The starting design is a nanobody whose three CDR loops rest against a strand and neighbouring loops of its target, a PaaI family thioesterase from Pseudomonadota.

Target sequence: MEYRAPDLTEQENFFGIEVPFMRLIGLRPCRIGSDECVTFLPIRHDLINSQGNMHGGTLLSVLDFTMSAAARSHEPYCFSVATINLNTQFLEYARKDITIVGKCIKRGKSISFCEGAVKTEGGRIIATATGVFKLFALPKSGV

Starting nanobody: DVQLQASGGGSVQAGGSLRLSCVASQNIEGIYQLGWYRQVPGSQRERVALIEFKRTKYAGSVEGRFTISRDNAKNSIYLQMNNLKPEDSAVYYCRANFGGAYWGQGTQVTVSS

Predicted starting complex, target first:
Amino acid sequence: MEYRAPDLTEQENFFGIEVPFMRLIGLRPCRIGSDECVTFLPIRHDLINSQGNMHGGTLLSVLDFTMSAAARSHEPYCFSVATINLNTQFLEYARKDITIVGKCIKRGKSISFCEGAVKTEGGRIIATATGVFKLFALPKSGV
Amino acid sequence: DVQLQASGGGSVQAGGSLRLSCVASQNIEGIYQLGWYRQVPGSQRERVALIEFKRTKYAGSVEGRFTISRDNAKNSIYLQMNNLKPEDSAVYYCRANFGGAYWGQGTQVTVSS
């Protein structure tokens, strides 16, 4: 039996980093590790375009974050990530909650290549993406 | 949809131990945040223990006495509670974030002095 009471004590970071824009959007971290990252975004009125569909900019933003998190999924607390390139194909409209999957397909020393997809309930693919990301080592904790 | 089944509660004398279990209906491998919370009637639910990626965090009142762990193969989250005190009496809830928070139904822990 599912219980969905408000998460009154939850202070979410975004897989080891604070990202105010993802917090504003309401993105929910779900899974990270093994070169993958999964996030979830409940649809809200503030995220739709004038036609009632999830805004393309919202989709781009959550793909960018989720793929960049996949790039650092081996050590989420040790890296920040900058996007070099993101290319997205918008395939279908989204009018419900979405799940975003990112996968790091190749990780070099500082450059990672990722793929991403946005899915709605039932597994329908809304958008796909490819991207290139640069990883920067973070300072040690405490400084 | 995700279901969490909590178990392992019971009555125990102060100083005793209990091990809580929570079995998820979906794979927990890679889930970023898994936790145990507790609630006393009339109070808000409070976080007791959290696994966040490979790190664990505890409420100050239980640190050193409670241990959270996970077993991905069994889709299970555990809370080992040692040196229990009467103030640990509560309903304990497991929580997992599968892109939204899902809660177990709770298991009662009662510690008598």

Residues are numbered sequentially along each chain, not by an antibody scheme. All structures and binding outcomes here are computed estimates, and none has been measured.

In CDR1, binder G30 and Y32 pair their backbones with target I32 and C30, while the Y32 ring lies against target F15. In CDR2, binder F53 rests on target I32, P76 and Y77. Each candidate mutates the baseline, meaning the best design so far.

Binder G100, in CDR3, only grazes target F40. What does G100Y do?

Prediction: The candidate ranks better and becomes the baseline. The tyrosine lies against target R28 and F40 and hydrogen-bonds to target D97, while the backbone of binder G99 gains a hydrogen bond to R28. The ring probably covers surface that glycine leaves bare.

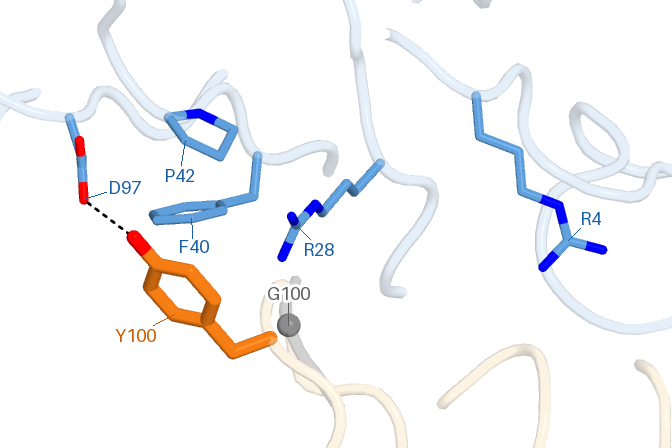
G100Y near target R28, F40 and D97, with the old residue in gray, the new in orange and the target's residues in blue. In every panel, a dashed line is a polar contact in that particular model; the text goes by what most predictions agree on, which may be fewer bonds.

Next door, binder G99 holds target R28 through its backbone. How does G99V fare?

Prediction: Computed binding drops sharply, so the baseline stands. Valine keeps the backbone bond and reaches target F40, but the nanobody shifts and binder Y100 loses its bond to target D97. The loop may need a shape that glycine adopts more easily.

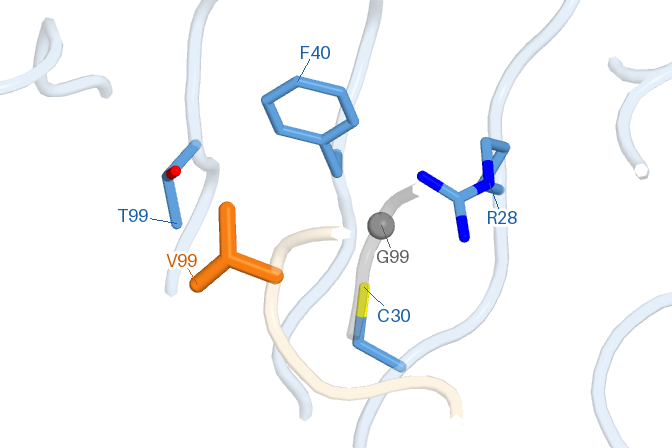
G99V beside target R28, C30 and F40.

Binder G30 pairs its backbone with target I32, and binder F98 in CDR3 just brushes target C30 and R31. What follows from G30T with F98L?

Prediction: This pair is predicted to bind more tightly, and both mutations join the baseline. Threonine keeps the pairing, hydrogen-bonds to target R31 and contacts target I32 and G33, while leucine settles against R31. Binder Q26 gains a hydrogen bond to R31 as binder E29 loses its own, and binder E52 gives up a bond to target Y77. A closer fit around R31 is a likely reason, though neither mutation can be credited alone.

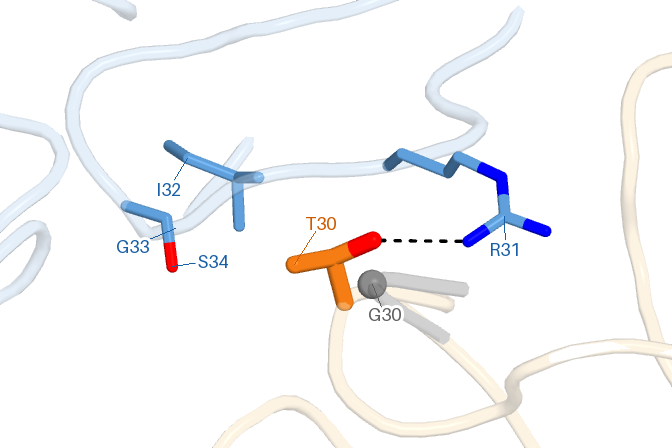
G30T alongside target R31, I32 and G33.

Binder F53 sits on the patch formed by target I32, P76 and Y77. What happens with F53L?

Prediction: Computed binding goes up, and L53 is carried forward. Leucine touches the same residues, the pose adjusts, and binder Y32 loses contact with target I32. The contacts alone do not explain the gain, but a smaller, more flexible nonpolar side chain may fit this patch more comfortably.

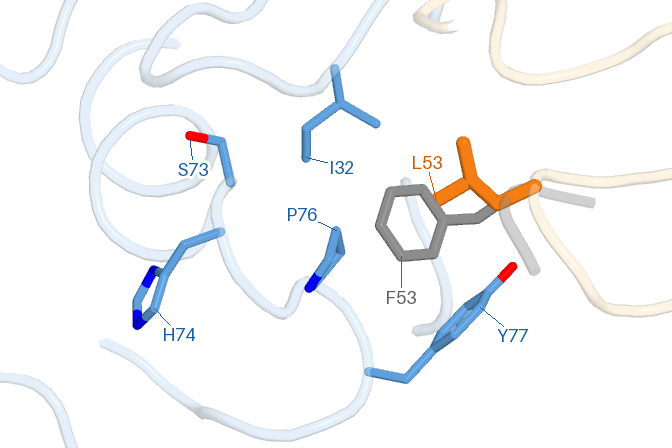
F53L among target I32, P76 and Y77.

In CDR2, binder L50 leans on target L8 and binder R55 on target Y77. Where do L50P and R55S take the design?

Prediction: It ranks far worse, and neither mutation is kept. Neither new residue holds a steady target contact. In the shifted pose, binder R95 forms a salt bridge with target D7 and binder Y100 meets target R4, apparently too little to replace the lost packing. Proline may also distort the binder's backbone.

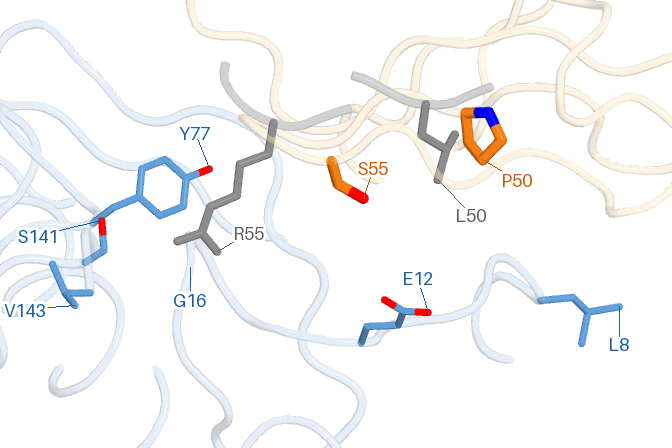
L50P and R55S with target L8, E12 and Y77.

Binder T30 engages target R31, I32 and G33, while binder Y100 rests on target F40. What if T30G and Y100G restore both glycines?

Prediction: The candidate is predicted to bind more weakly, leaving the baseline in place. Backbone pairing with target I32 survives, but G100 merely skims target R28. Target R31 loses its contacts with binder positions 26, 30 and 98, though it regains the bond to binder E29. This fits the earlier gains without separating the two side chains' contributions.

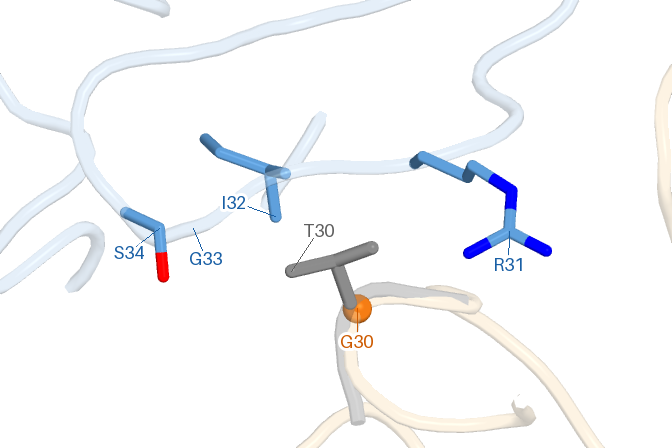
T30G next to target R31, I32 and G33.

Binder R55 lies against target Y77, and binder N97 in CDR3 hardly reaches target P29 and C30. How does R55I with N97F compare?

Prediction: It ranks worse and is set aside. Isoleucine still touches Y77 and phenylalanine finds target R28, but binder L98 comes off target R31. The new ring may displace CDR3, or the arginine may be missed.

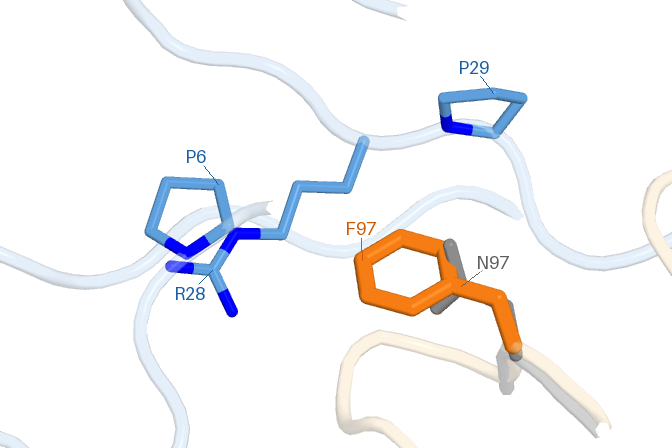
N97F near target P6, R28 and P29.

Binder T30 hydrogen-bonds to target R31 and nestles against target I32 and G33. What is the effect of T30W?

Prediction: Computed binding goes down, so threonine stays. Tryptophan keeps the backbone pairing and extends to target S34, but gives up the bond to R31. Binder N27 and I31 also lose hold of R31, and binder L98 leaves target C30. The bulky ring seems to unsettle its neighbours along the strand.

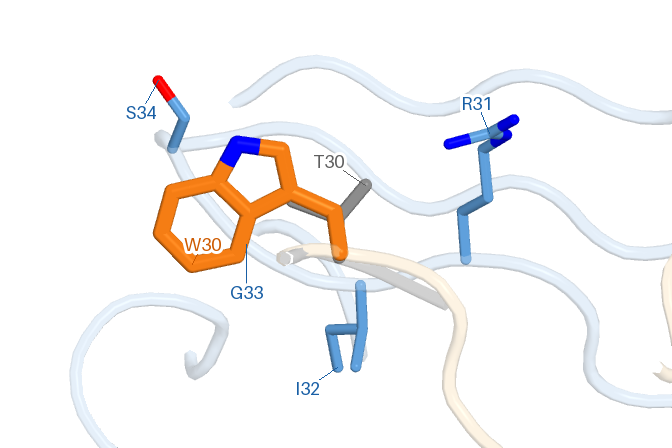
T30W with target R31, I32, G33 and S34.

Binder E52 bonds to target Y77 through its backbone, and binder R55 touches the same tyrosine. What comes of E52T with R55L?

Prediction: The pair is predicted to bind worse and is not adopted. Threonine hydrogen-bonds to Y77, but the pose moves, and both L55 and binder Y32 now meet target E12. Losing the arginine's packing on Y77 may contribute, though the mutations are not tested apart.

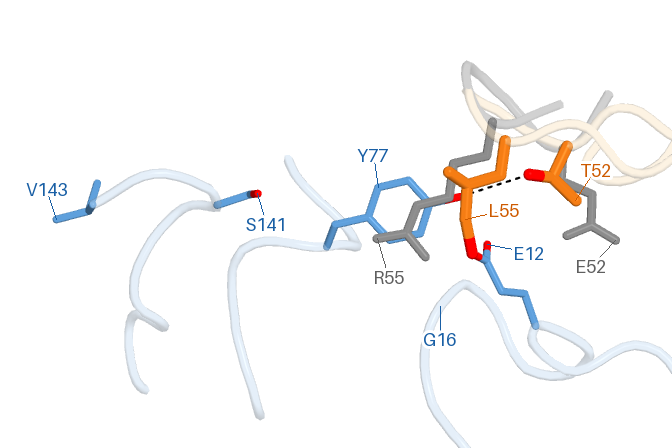
E52T and R55L around target E12, G16 and Y77.

Binder N97 makes only glancing contact with target P29 and C30. Does N97L move the ranking up or down?

Prediction: The candidate ranks worse, and asparagine remains. Leucine rests on P29, binder T30 adds packing on target R31, and binder framework residue R47 forms a salt bridge with target E10. These added contacts do not explain the decline. Perhaps asparagine helps shape the loop.

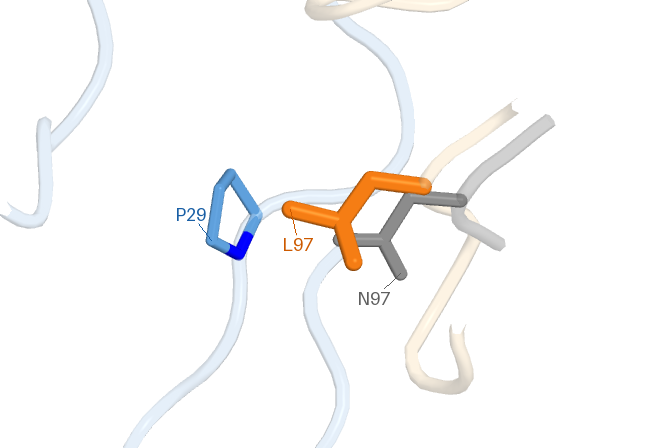
N97L beside target P29.

Binder Y32 lies on target F15 and bonds to the backbones of target G16 and C30, while binder L98 covers target C30 and R31. What do Y32H and L98A do together?

Prediction: Computed binding falls steeply, and the baseline is unchanged. Histidine keeps F15 and C30 and adds target N13 and P29, but loses G16. Alanine scarcely reaches the strand. The pose shifts and binder I31 leaves target R31, although binder E52 and G99 gain hydrogen bonds. The new polar contacts probably cannot replace the tyrosine's reach, the leucine's packing, or both.

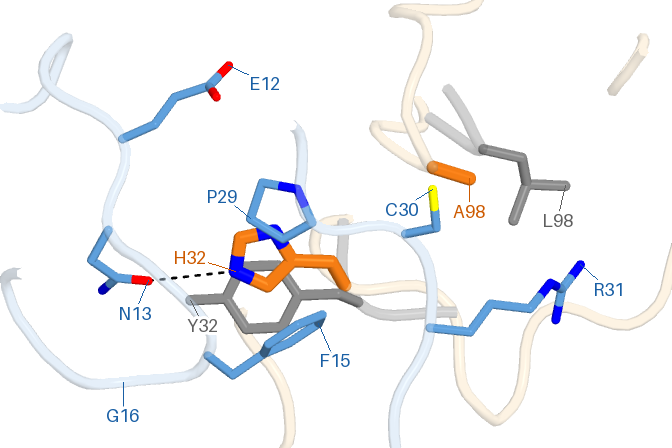
Y32H and L98A amid target N13, F15, G16, P29, C30 and R31.

Binder L53 contacts target I32, P76 and Y77, and the backbone of binder G99 bonds to target R28. How does L53N with G99Y turn out?

Prediction: Weaker binding is predicted, so both mutations are dropped. Asparagine loses I32, while tyrosine keeps the R28 bond and lies on target C30 and F40. The pose changes, bringing new contacts that include a salt bridge from binder K54 to target E75, but binder I31 and L98 part from target R31. The lost packing plausibly outweighs the gains.

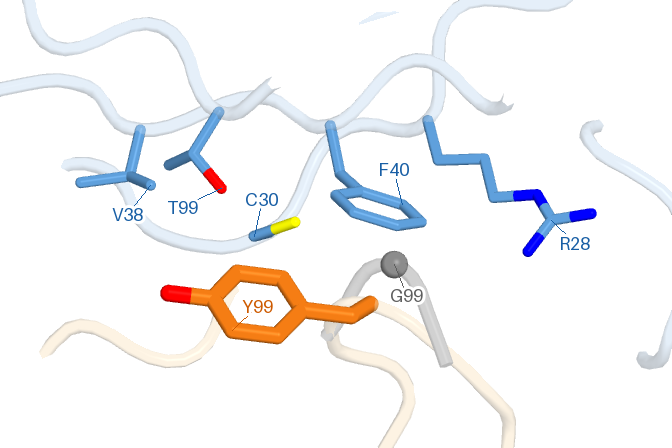
G99Y near target R28, C30 and F40.

Binder R55 rests against the ring of target Y77. What does R55Y do on its own?

Prediction: It ranks far worse, and arginine is retained. Tyrosine also rests on Y77, so the contacts leave the drop unexplained. Arginine's positive charge or flexibility may matter, since it can interact favorably with an aromatic ring.

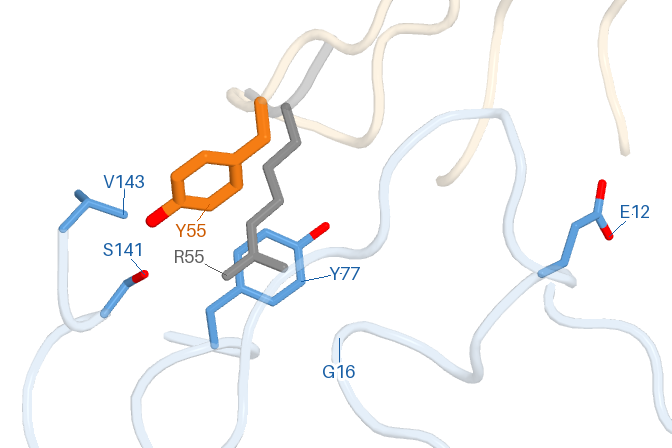
R55Y with target E12, G16 and Y77.

Binder I31 in CDR1 and L98 in CDR3 both press on target R31, with L98 also on target C30. What is the result of I31T with L98F?

Prediction: The candidate is predicted to bind far more weakly and is discarded. No reliable pose emerges, so its contacts cannot be read. Altering both aliphatic partners of R31 may undo the packing there.

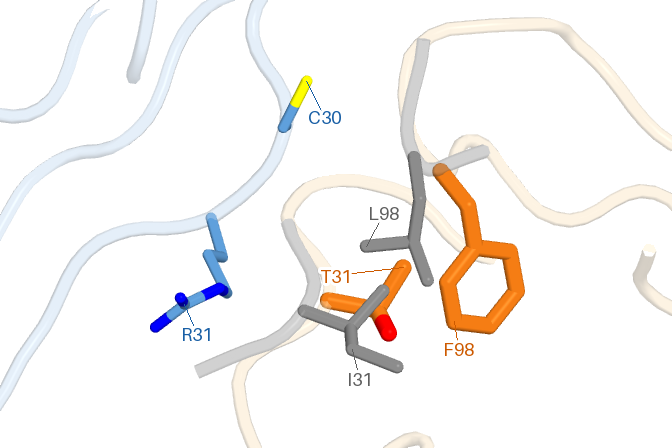
I31T and L98F by target C30 and R31.

Binder Y32 engages target F15, G16 and C30, and binder G99 bonds to target R28. What should we expect from Y32V with G99D?

Prediction: Computed binding goes down by a wide margin, and the baseline holds. The nanobody's placement is too uncertain to assign contacts. Valine lacks tyrosine's ring and hydroxyl, while aspartate adds charge and restricts the backbone, so either could be responsible.

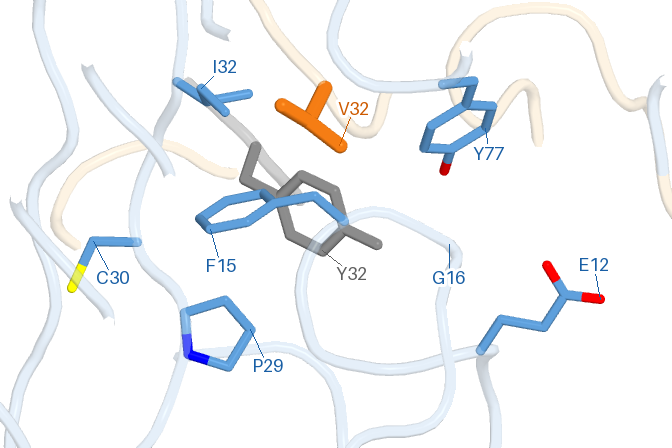
Y32V near target F15, G16 and C30.

Binder L53 spans target I32, P76 and Y77. How does L53Y rank?

Prediction: It ranks worse, so leucine stays. Tyrosine keeps P76 and Y77 but loses I32, while binder T30 gains packing on target R31 and binder E52 bonds to target N13. As with phenylalanine, a rigid ring seems to suit this patch less well than leucine.

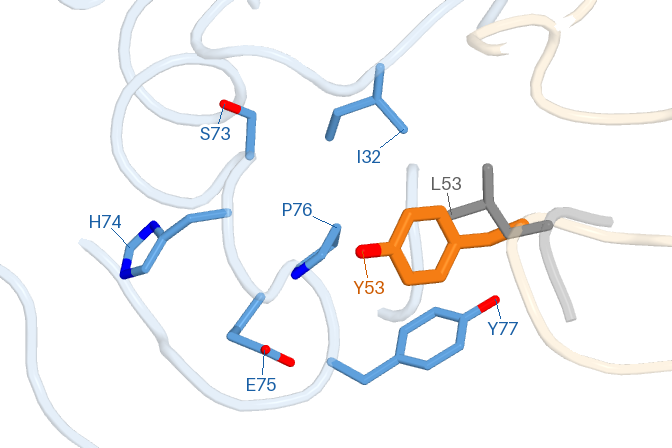
L53Y among target I32, P76 and Y77.

With binder L53 still against target I32, P76 and Y77, what does L53G bring?

Prediction: Much weaker binding is predicted, and the mutation is not kept. Glycine only brushes Y77, and the nanobody shifts. Binder E52 and R55 lose Y77 as binder K54 moves onto it, and binder L98 loses target C30. Leucine probably both covers this patch and positions the rest of CDR2.

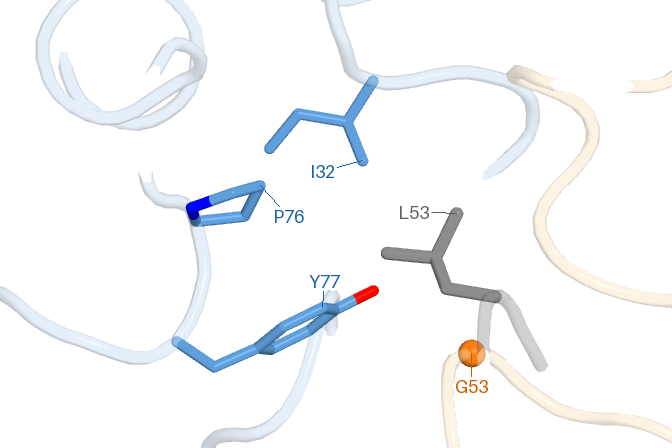
L53G with target I32, P76 and Y77.

The best design overall carries G30T, F53L, F98L and G100Y. It ranks far better than the start, and its interface is predicted with confidence.

Final sequence: DVQLQASGGGSVQAGGSLRLSCVASQNIETIYQLGWYRQVPGSQRERVALIELKRTKYAGSVEGRFTISRDNAKNSIYLQMNNLKPEDSAVYYCRANLGYAYWGQGTQVTVSS

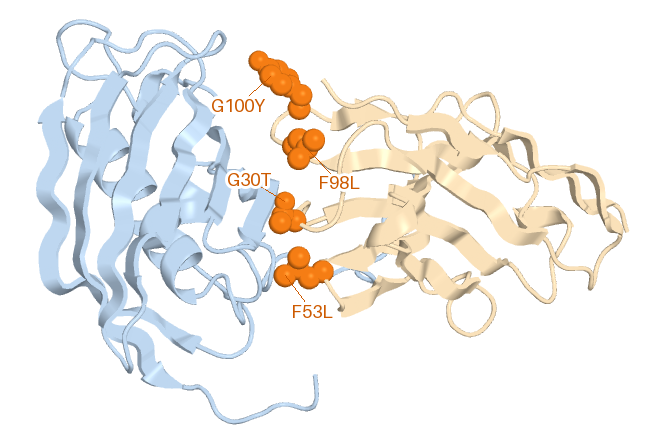
The final complex, with the target in pale blue, the binder in pale orange and the side chains that differ from the start as orange spheres.

For this target, the predictions favor a binder that pairs its CDR1 backbone with target C30 and I32 and surrounds target R31. On the binder, that means a small hydrogen-bonding threonine at position 30 and aliphatic side chains at 31 and 98, with Y32 reaching target F15 and G16. Much of that evidence comes from paired mutations. Single mutations support a medium-sized nonpolar leucine at 53 against target I32, P76 and Y77, arginine at 55 beside Y77, asparagine at 97, glycine at 99 and tyrosine at 100 over target F40.

The predictions disfavor great bulk at binder position 30, a ring or glycine at 53, tyrosine at 55, larger nonpolar residues at 97 and a side chain at 99. They also caution against new contacts gained at the expense of those around target R31 and Y77.